Researcher: The target is a hemerythrin HHE cation binding domain-containing protein from Polaribacter: MKATQTHTNFVKWLSAEDMHNDSKEWVLELEFLNDEYLFFEDLMRSYTLQLIDLQDYSKNKKIIEAIGNSRKENDNLKELIREHENKLEILIDGVDQPNEEEAYKNGHKSLLISFKNHLKEHKELKYSLFGIIKEIKKKEKQKRLINVE

The starting binder is: MSSKEEAIALFLEIQGDLIERSMEKIAKAADDENKSLEERMEAVRKERKKFKEELEELEKVLKKLLKALD

Where do they meet?

Modeller: The binder's two helices cover a hydrophobic patch around target F32, F39 and F130, bordered by acidic D35 and D42 and basic K137 and R144. All structures and binding outcomes here are predictions, with no affinity measurements behind them.

Researcher: The first trial is E20W/L55K. Binder E20 forms a salt bridge with target K137, and L55 grazes target S46. What happens?

Modeller: Computed binding goes down sharply, and no reliable pose emerges. Losing the charge pair may contribute. The starting design remains the baseline, the best so far, on which each trial builds.

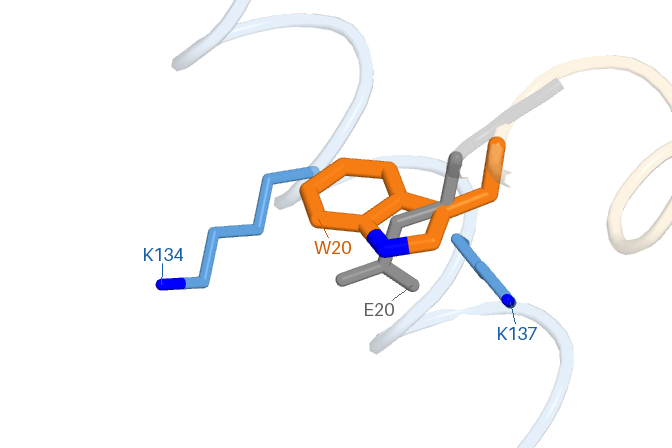
E20W near target K134 and K137, with the old side chain gray, the new one orange and target residues blue. Only one of the repeated predictions is pictured each time, with dashes for its possible hydrogen bonds; the description keeps to bonds found in a majority of the models.

Researcher: What about E13R/L37M/R45S/F51L? In that order, the original residues pair with target R144, rest on L28, E29 and F32, pair with D35, and lie against F39.

Modeller: Computed binding goes far down, with no dependable placement. Two salt bridges are removed, and arginine may repel target R144.

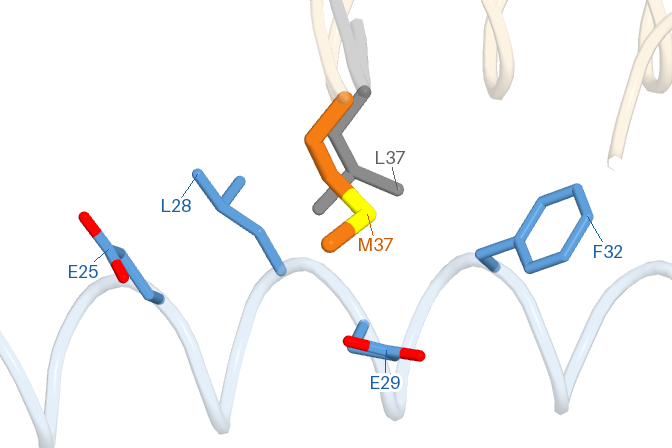
L37M beside target E25, L28, E29 and F32.

Researcher: And D17L/R48H? Binder D17 pairs with target K137, while R48 lies across target L38 and F39 and pairs with D42.

Modeller: The pose becomes uncertain and computed binding goes down steeply. Neither leucine nor the mostly neutral histidine is likely to replace those charge pairs.

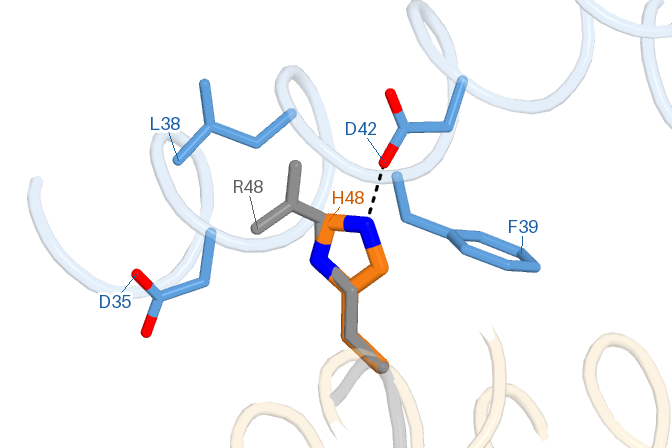
R48H with target D35, L38, F39 and D42.

Researcher: Next is S22K/V44N/F51M/L55W. Binder S22 and F51 contact target F39, V44 contacts F32, and L55 brushes S46.

Modeller: Computed binding goes down a long way, without a credible pose. Lysine and asparagine probably suit the target's aromatic patch poorly.

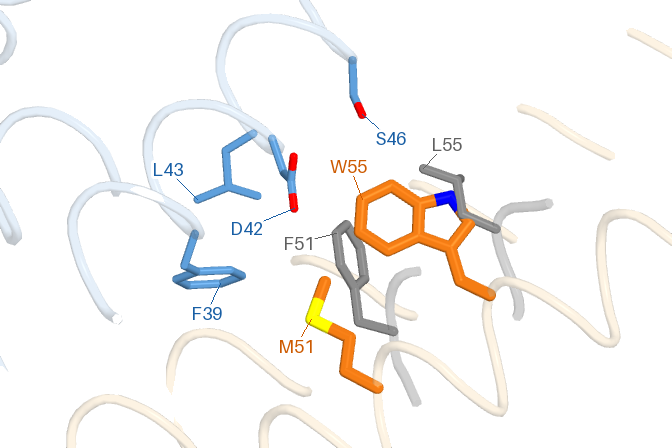
F51M/L55W near target F39, D42, L43 and S46.

Researcher: How about E13D/I26V? Binder E13 pairs with target R144, and I26 sits against target F39.

Modeller: Computed binding goes up, making this the baseline. Both shorter side chains keep their partners, and binder I19 gains contact with target S46. The helix may settle more comfortably, but neither substitution can be credited alone.

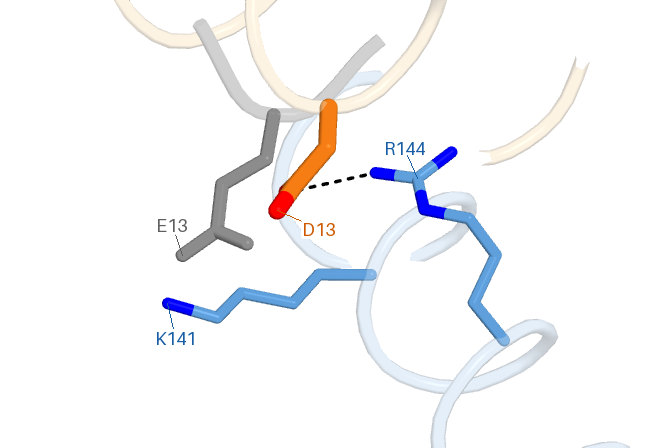
E13D beside target K141 and R144.

Researcher: Consider L12E/G16I/E38K/R48K. Binder L12 skims target Q50, E140 and R144, G16 skims Y47 and K137, and E38 skims L28. R48 pairs with target D42.

Modeller: Computed binding goes down heavily, leaving no trustworthy pose. Lysine preserves the charge at 48, so arginine's shape may matter, or isoleucine may crowd the space glycine leaves.

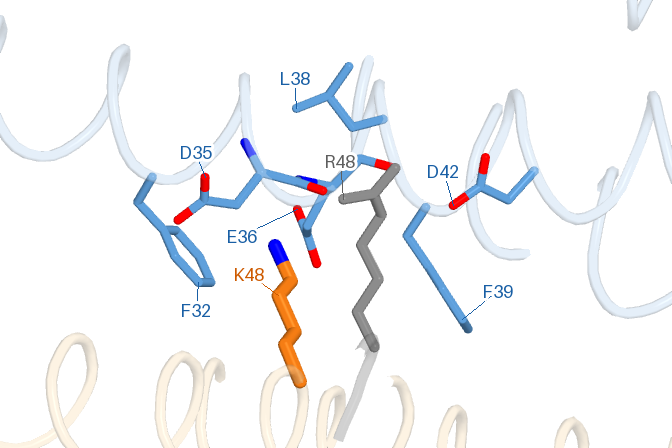
R48K among target F32, D35, E36, L38, F39 and D42.

Researcher: What of D13N/L37N/R45H/R48V? Binder D13, R45 and R48 pair with target R144, D35 and D42, and L37 covers target L28, E29 and F32.

Modeller: No convincing complex forms, and computed binding goes far down. Giving up three salt bridges and a hydrophobic contact is a plausible cause.

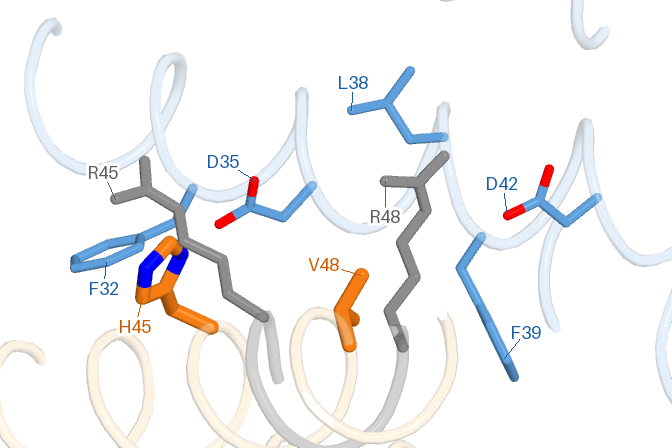
R48V/R45H near target F32, D35, L38, F39 and D42.

Researcher: Then M41I/R48Y/K52Y/L55G? Binder M41 rests on target E31 and F32, R48 and K52 meet D42, and L55 grazes S46.

Modeller: Computed binding goes down sharply, with the placement unresolved. Tyrosines cannot balance the charge of target D42, and glycine may loosen the helix.

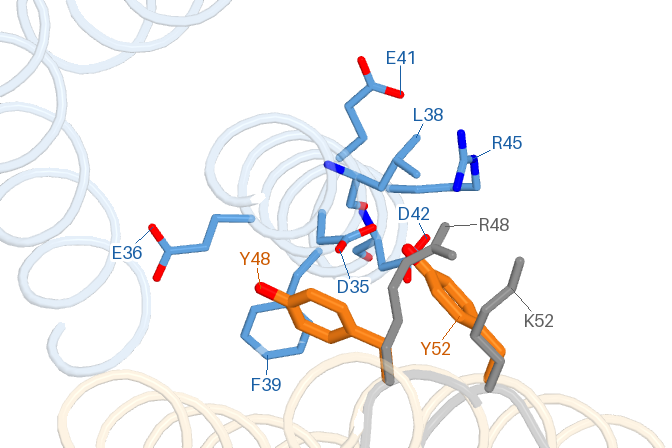
R48Y/K52Y overlaid on the baseline pose, with target D35, E36, L38, F39, E41, D42 and R45.

Researcher: How does Q15W/L37T/E38W/R45H fare? Binder Q15 brushes target S46 and Y47, L37 covers L28, E29 and F32, E38 brushes L28, and R45 pairs with D35.

Modeller: Computed binding goes down greatly. The tryptophans lie against target S46 and L28, and T37 hydrogen-bonds to target E29. Binder D31 and R40 also gain polar contacts. But T37 loses target F32, H45 hardly reaches D35, and binder I19 and E20 lose packing on target S46 and K137. Those losses apparently outweigh the gains.

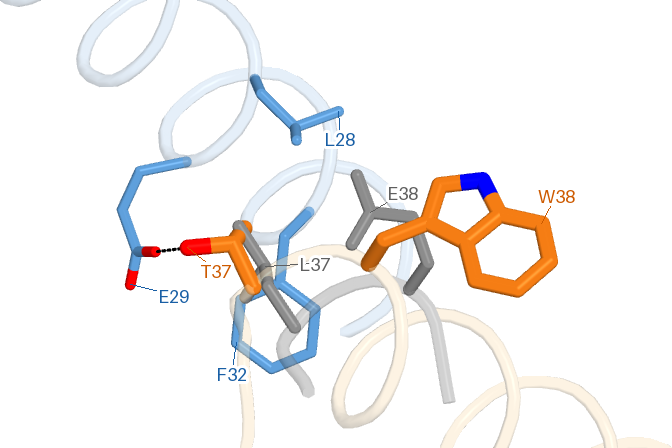
L37T/E38W beside target L28, E29 and F32.

Researcher: And A9M/L12N/D13E/Q15K? Binder A9 and L12 only skim target R144, L12 also skimming Q50 and E140. D13 pairs with target R144, and Q15 brushes S46 and Y47.

Modeller: Computed binding goes up, and this becomes the baseline. M9 lies against target R144 and E13 keeps the salt bridge. K15 hydrogen-bonds to the backbone of target S46 and rests on S46 and Y47. N12 merely grazes target E140, and binder I19 loses target S46. Longer side chains probably help by closing gaps.

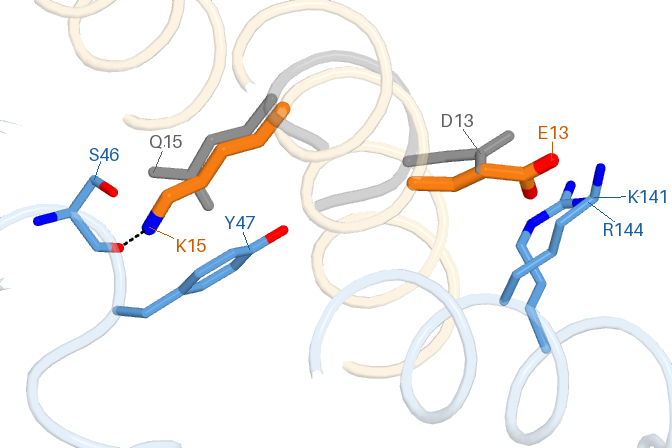
Q15K/D13E with target S46, Y47, K141 and R144.

Researcher: Take M9I/L10F/E13D/G16D. Binder M9 rests on target R144, L10 grazes it and E13 pairs with it. G16 skims target Y47 and K137.

Modeller: Computed binding goes down, so the baseline stays. I9 and D13 retain target R144, while F10 has no lasting contact. D16 hydrogen-bonds to target Y47, touches K137 and pairs with R144. Binder N12 gains target R144, but K15 loses its packing on target Y47. The contacts do not clearly explain the decline.

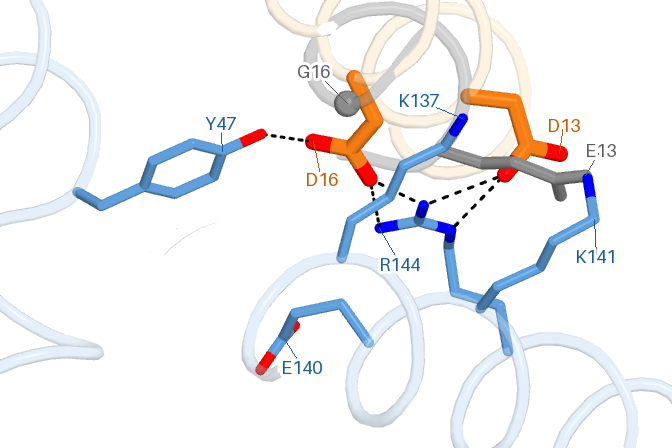
G16D/E13D near target Y47, K137, E140, K141 and R144.

Researcher: What about E20F/R48F? Binder E20 and R48 lie against and pair with target K137 and D42, respectively.

Modeller: Computed binding goes down steeply, with no reliable pose. Aromatic bulk seems a poor exchange for charge pairing.

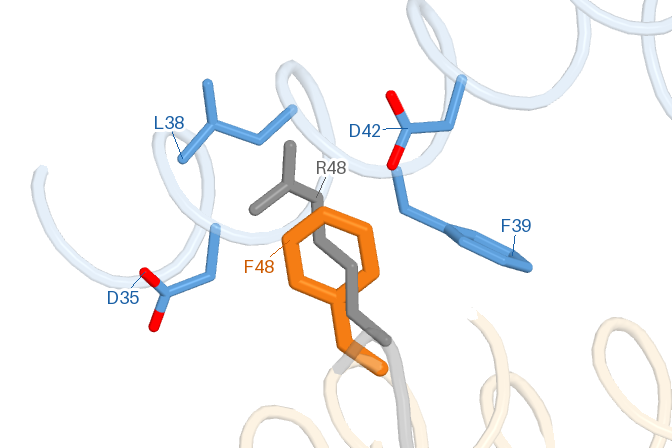
R48F beside target D35, L38, F39 and D42.

Researcher: And S22E/M23D/R40F/K52M? Binder S22 touches target F39, and M23 nestles among F39, L43, F130, I133 and K134. R40 grazes target F32, and K52 meets D42.

Modeller: The placement turns uncertain as computed binding goes far down. Burying two acids against a largely hydrophobic surface is probably costly.

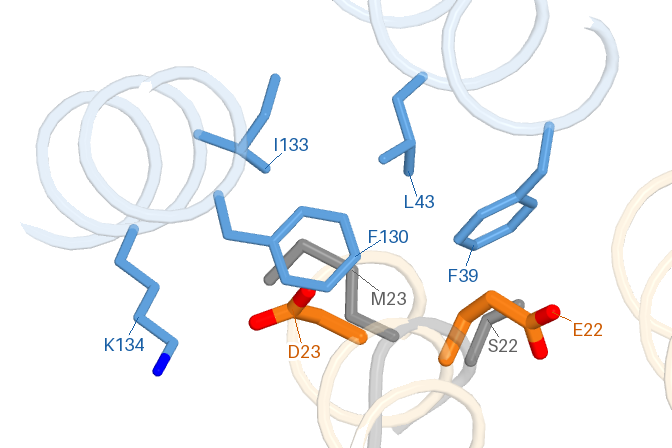
M23D/S22E overlaid on the baseline pose, with target F39, L43, F130, I133 and K134.

Researcher: Next is E20F/L37Y/M41R/R48E. Binder E20 and R48 pair with target K137 and D42. L37 covers target L28, E29 and F32, and M41 rests on E31 and F32.

Modeller: Computed binding goes down heavily, without a dependable pose. Two salt bridges are forfeited, and E48 may repel target D42.

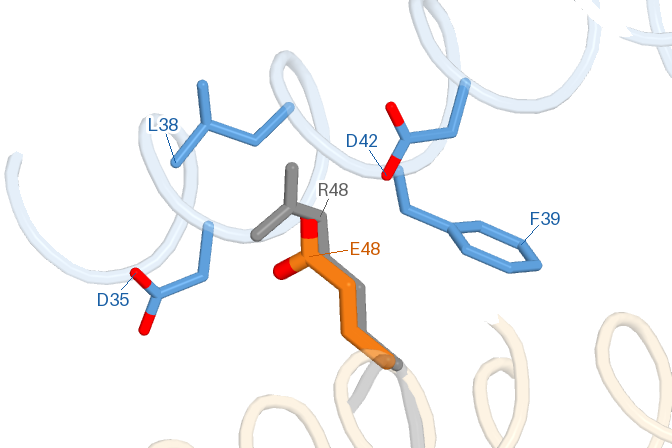
R48E with target D35, L38, F39 and D42.

Researcher: How about A27D/M41R/A43G/E56A? Binder A27 brushes target F130, M41 rests on E31 and F32, and A43 and E56 have no lasting target contact.

Modeller: Computed binding goes up, giving a new baseline. D27 lies against target K126 and Y127, with a salt bridge to the lysine and a hydrogen bond to the tyrosine. R41 keeps methionine's packing, hydrogen-bonds to the backbone of target E31 and pairs with E31 and D35. G43 and A56 still make no steady contact. The added charge pairs probably help, which suggests that M41R's companions cause the previous trial's decline.

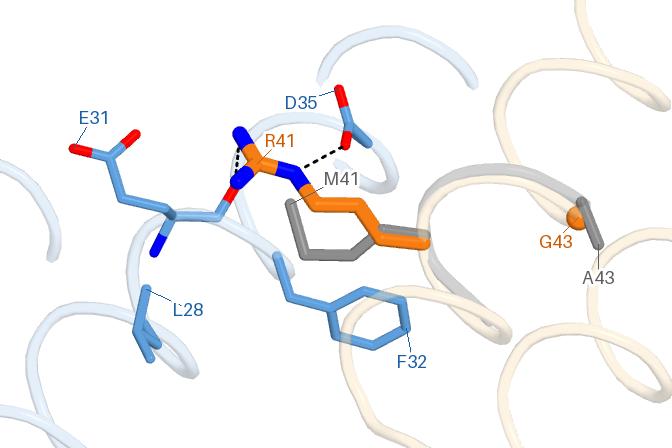
M41R/A43G near target L28, E31, F32 and D35.

Researcher: What of M1N/I19P/D27Y/R40M? Binder M1 skims target N147 and E149, I19 rests on Y47, D27 holds K126 and Y127, and R40 grazes F32.

Modeller: Computed binding goes down sharply, and the pose shifts. N1 and P19 lack steady contacts, Y27 moves to target D42, and M40 brushes target F39 and L43. Binder V44 gains target E36, while M9, K15 and E20 lose their packing on target R144, S46 and K137. Proline may distort the first helix.

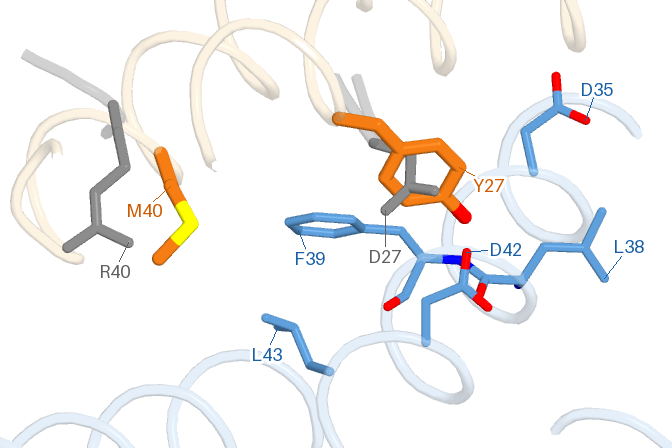
D27Y/R40M with target D35, L38, F39, D42 and L43, the baseline binder overlaid on the variant's pose.

Researcher: And I19V/M23F/L37E/R41V? Binder I19 rests on target Y47, M23 nestles around F39 and F130, L37 covers L28, E29 and F32, and R41 pairs with E31 and D35.

Modeller: Computed binding goes far down, in a different pose altogether. V19 grazes target E29 and L119, F23 meets L112 and K116, and E37 and V41 meet W13. Rigid phenylalanine may not fit methionine's niche, and E37 may repel target E29 in the original pose.

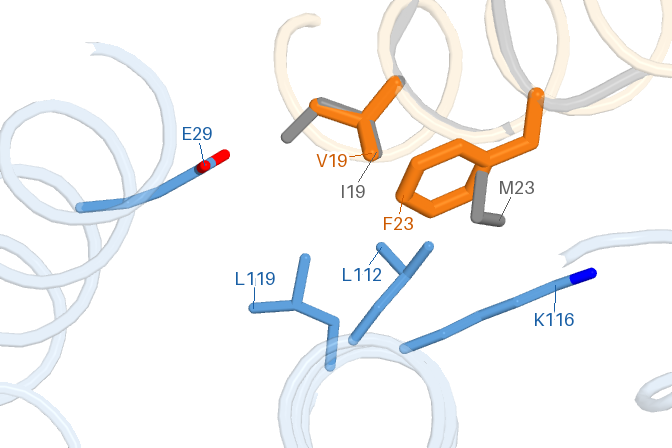
M23F/I19V with target E29, L112, K116 and L119, the baseline binder overlaid on the variant's pose.

Researcher: Which design comes out best?

Modeller: The one carrying A9M/L12N/Q15K/I26V/A27D/M41R/A43G/E56A, with a confidently predicted interface and computed binding far above the start: MSSKEEAIMLFNEIKGDLIERSMEKVDKAADDENKSLEERREGVRKERKKFKEELAELEKVLKKLLKALD

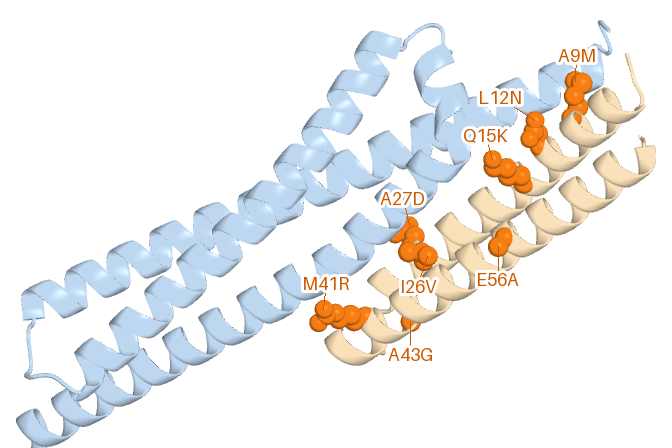
The final complex, with the target pale blue, the binder pale orange and side chains that differ from the start as orange spheres.

Researcher: So what does this target want?

Modeller: The predictions favor a hydrophobic center: binder M23 among target F39, L43, F130 and I133, V26 and F51 on F39, A30, L37 and V44 on F32, and I19 on Y47.

Around it, they favor complementary charges. Binder acids at 13, 17, 20 and 27 meet target R144, K137 and K126, with either aspartate or glutamate tolerated at 13. Arginines at 41, 45 and 48 meet target E31, D35 and D42. Long side chains, binder M9 and K15, reach target R144 and S46.

They disfavor charges in the hydrophobic center, proline within the helix, and trading salt bridges for bulk. Every variant replacing binder E20, L37 or R48 fares far worse, though each also changes other positions, so no single residue's contribution is isolated.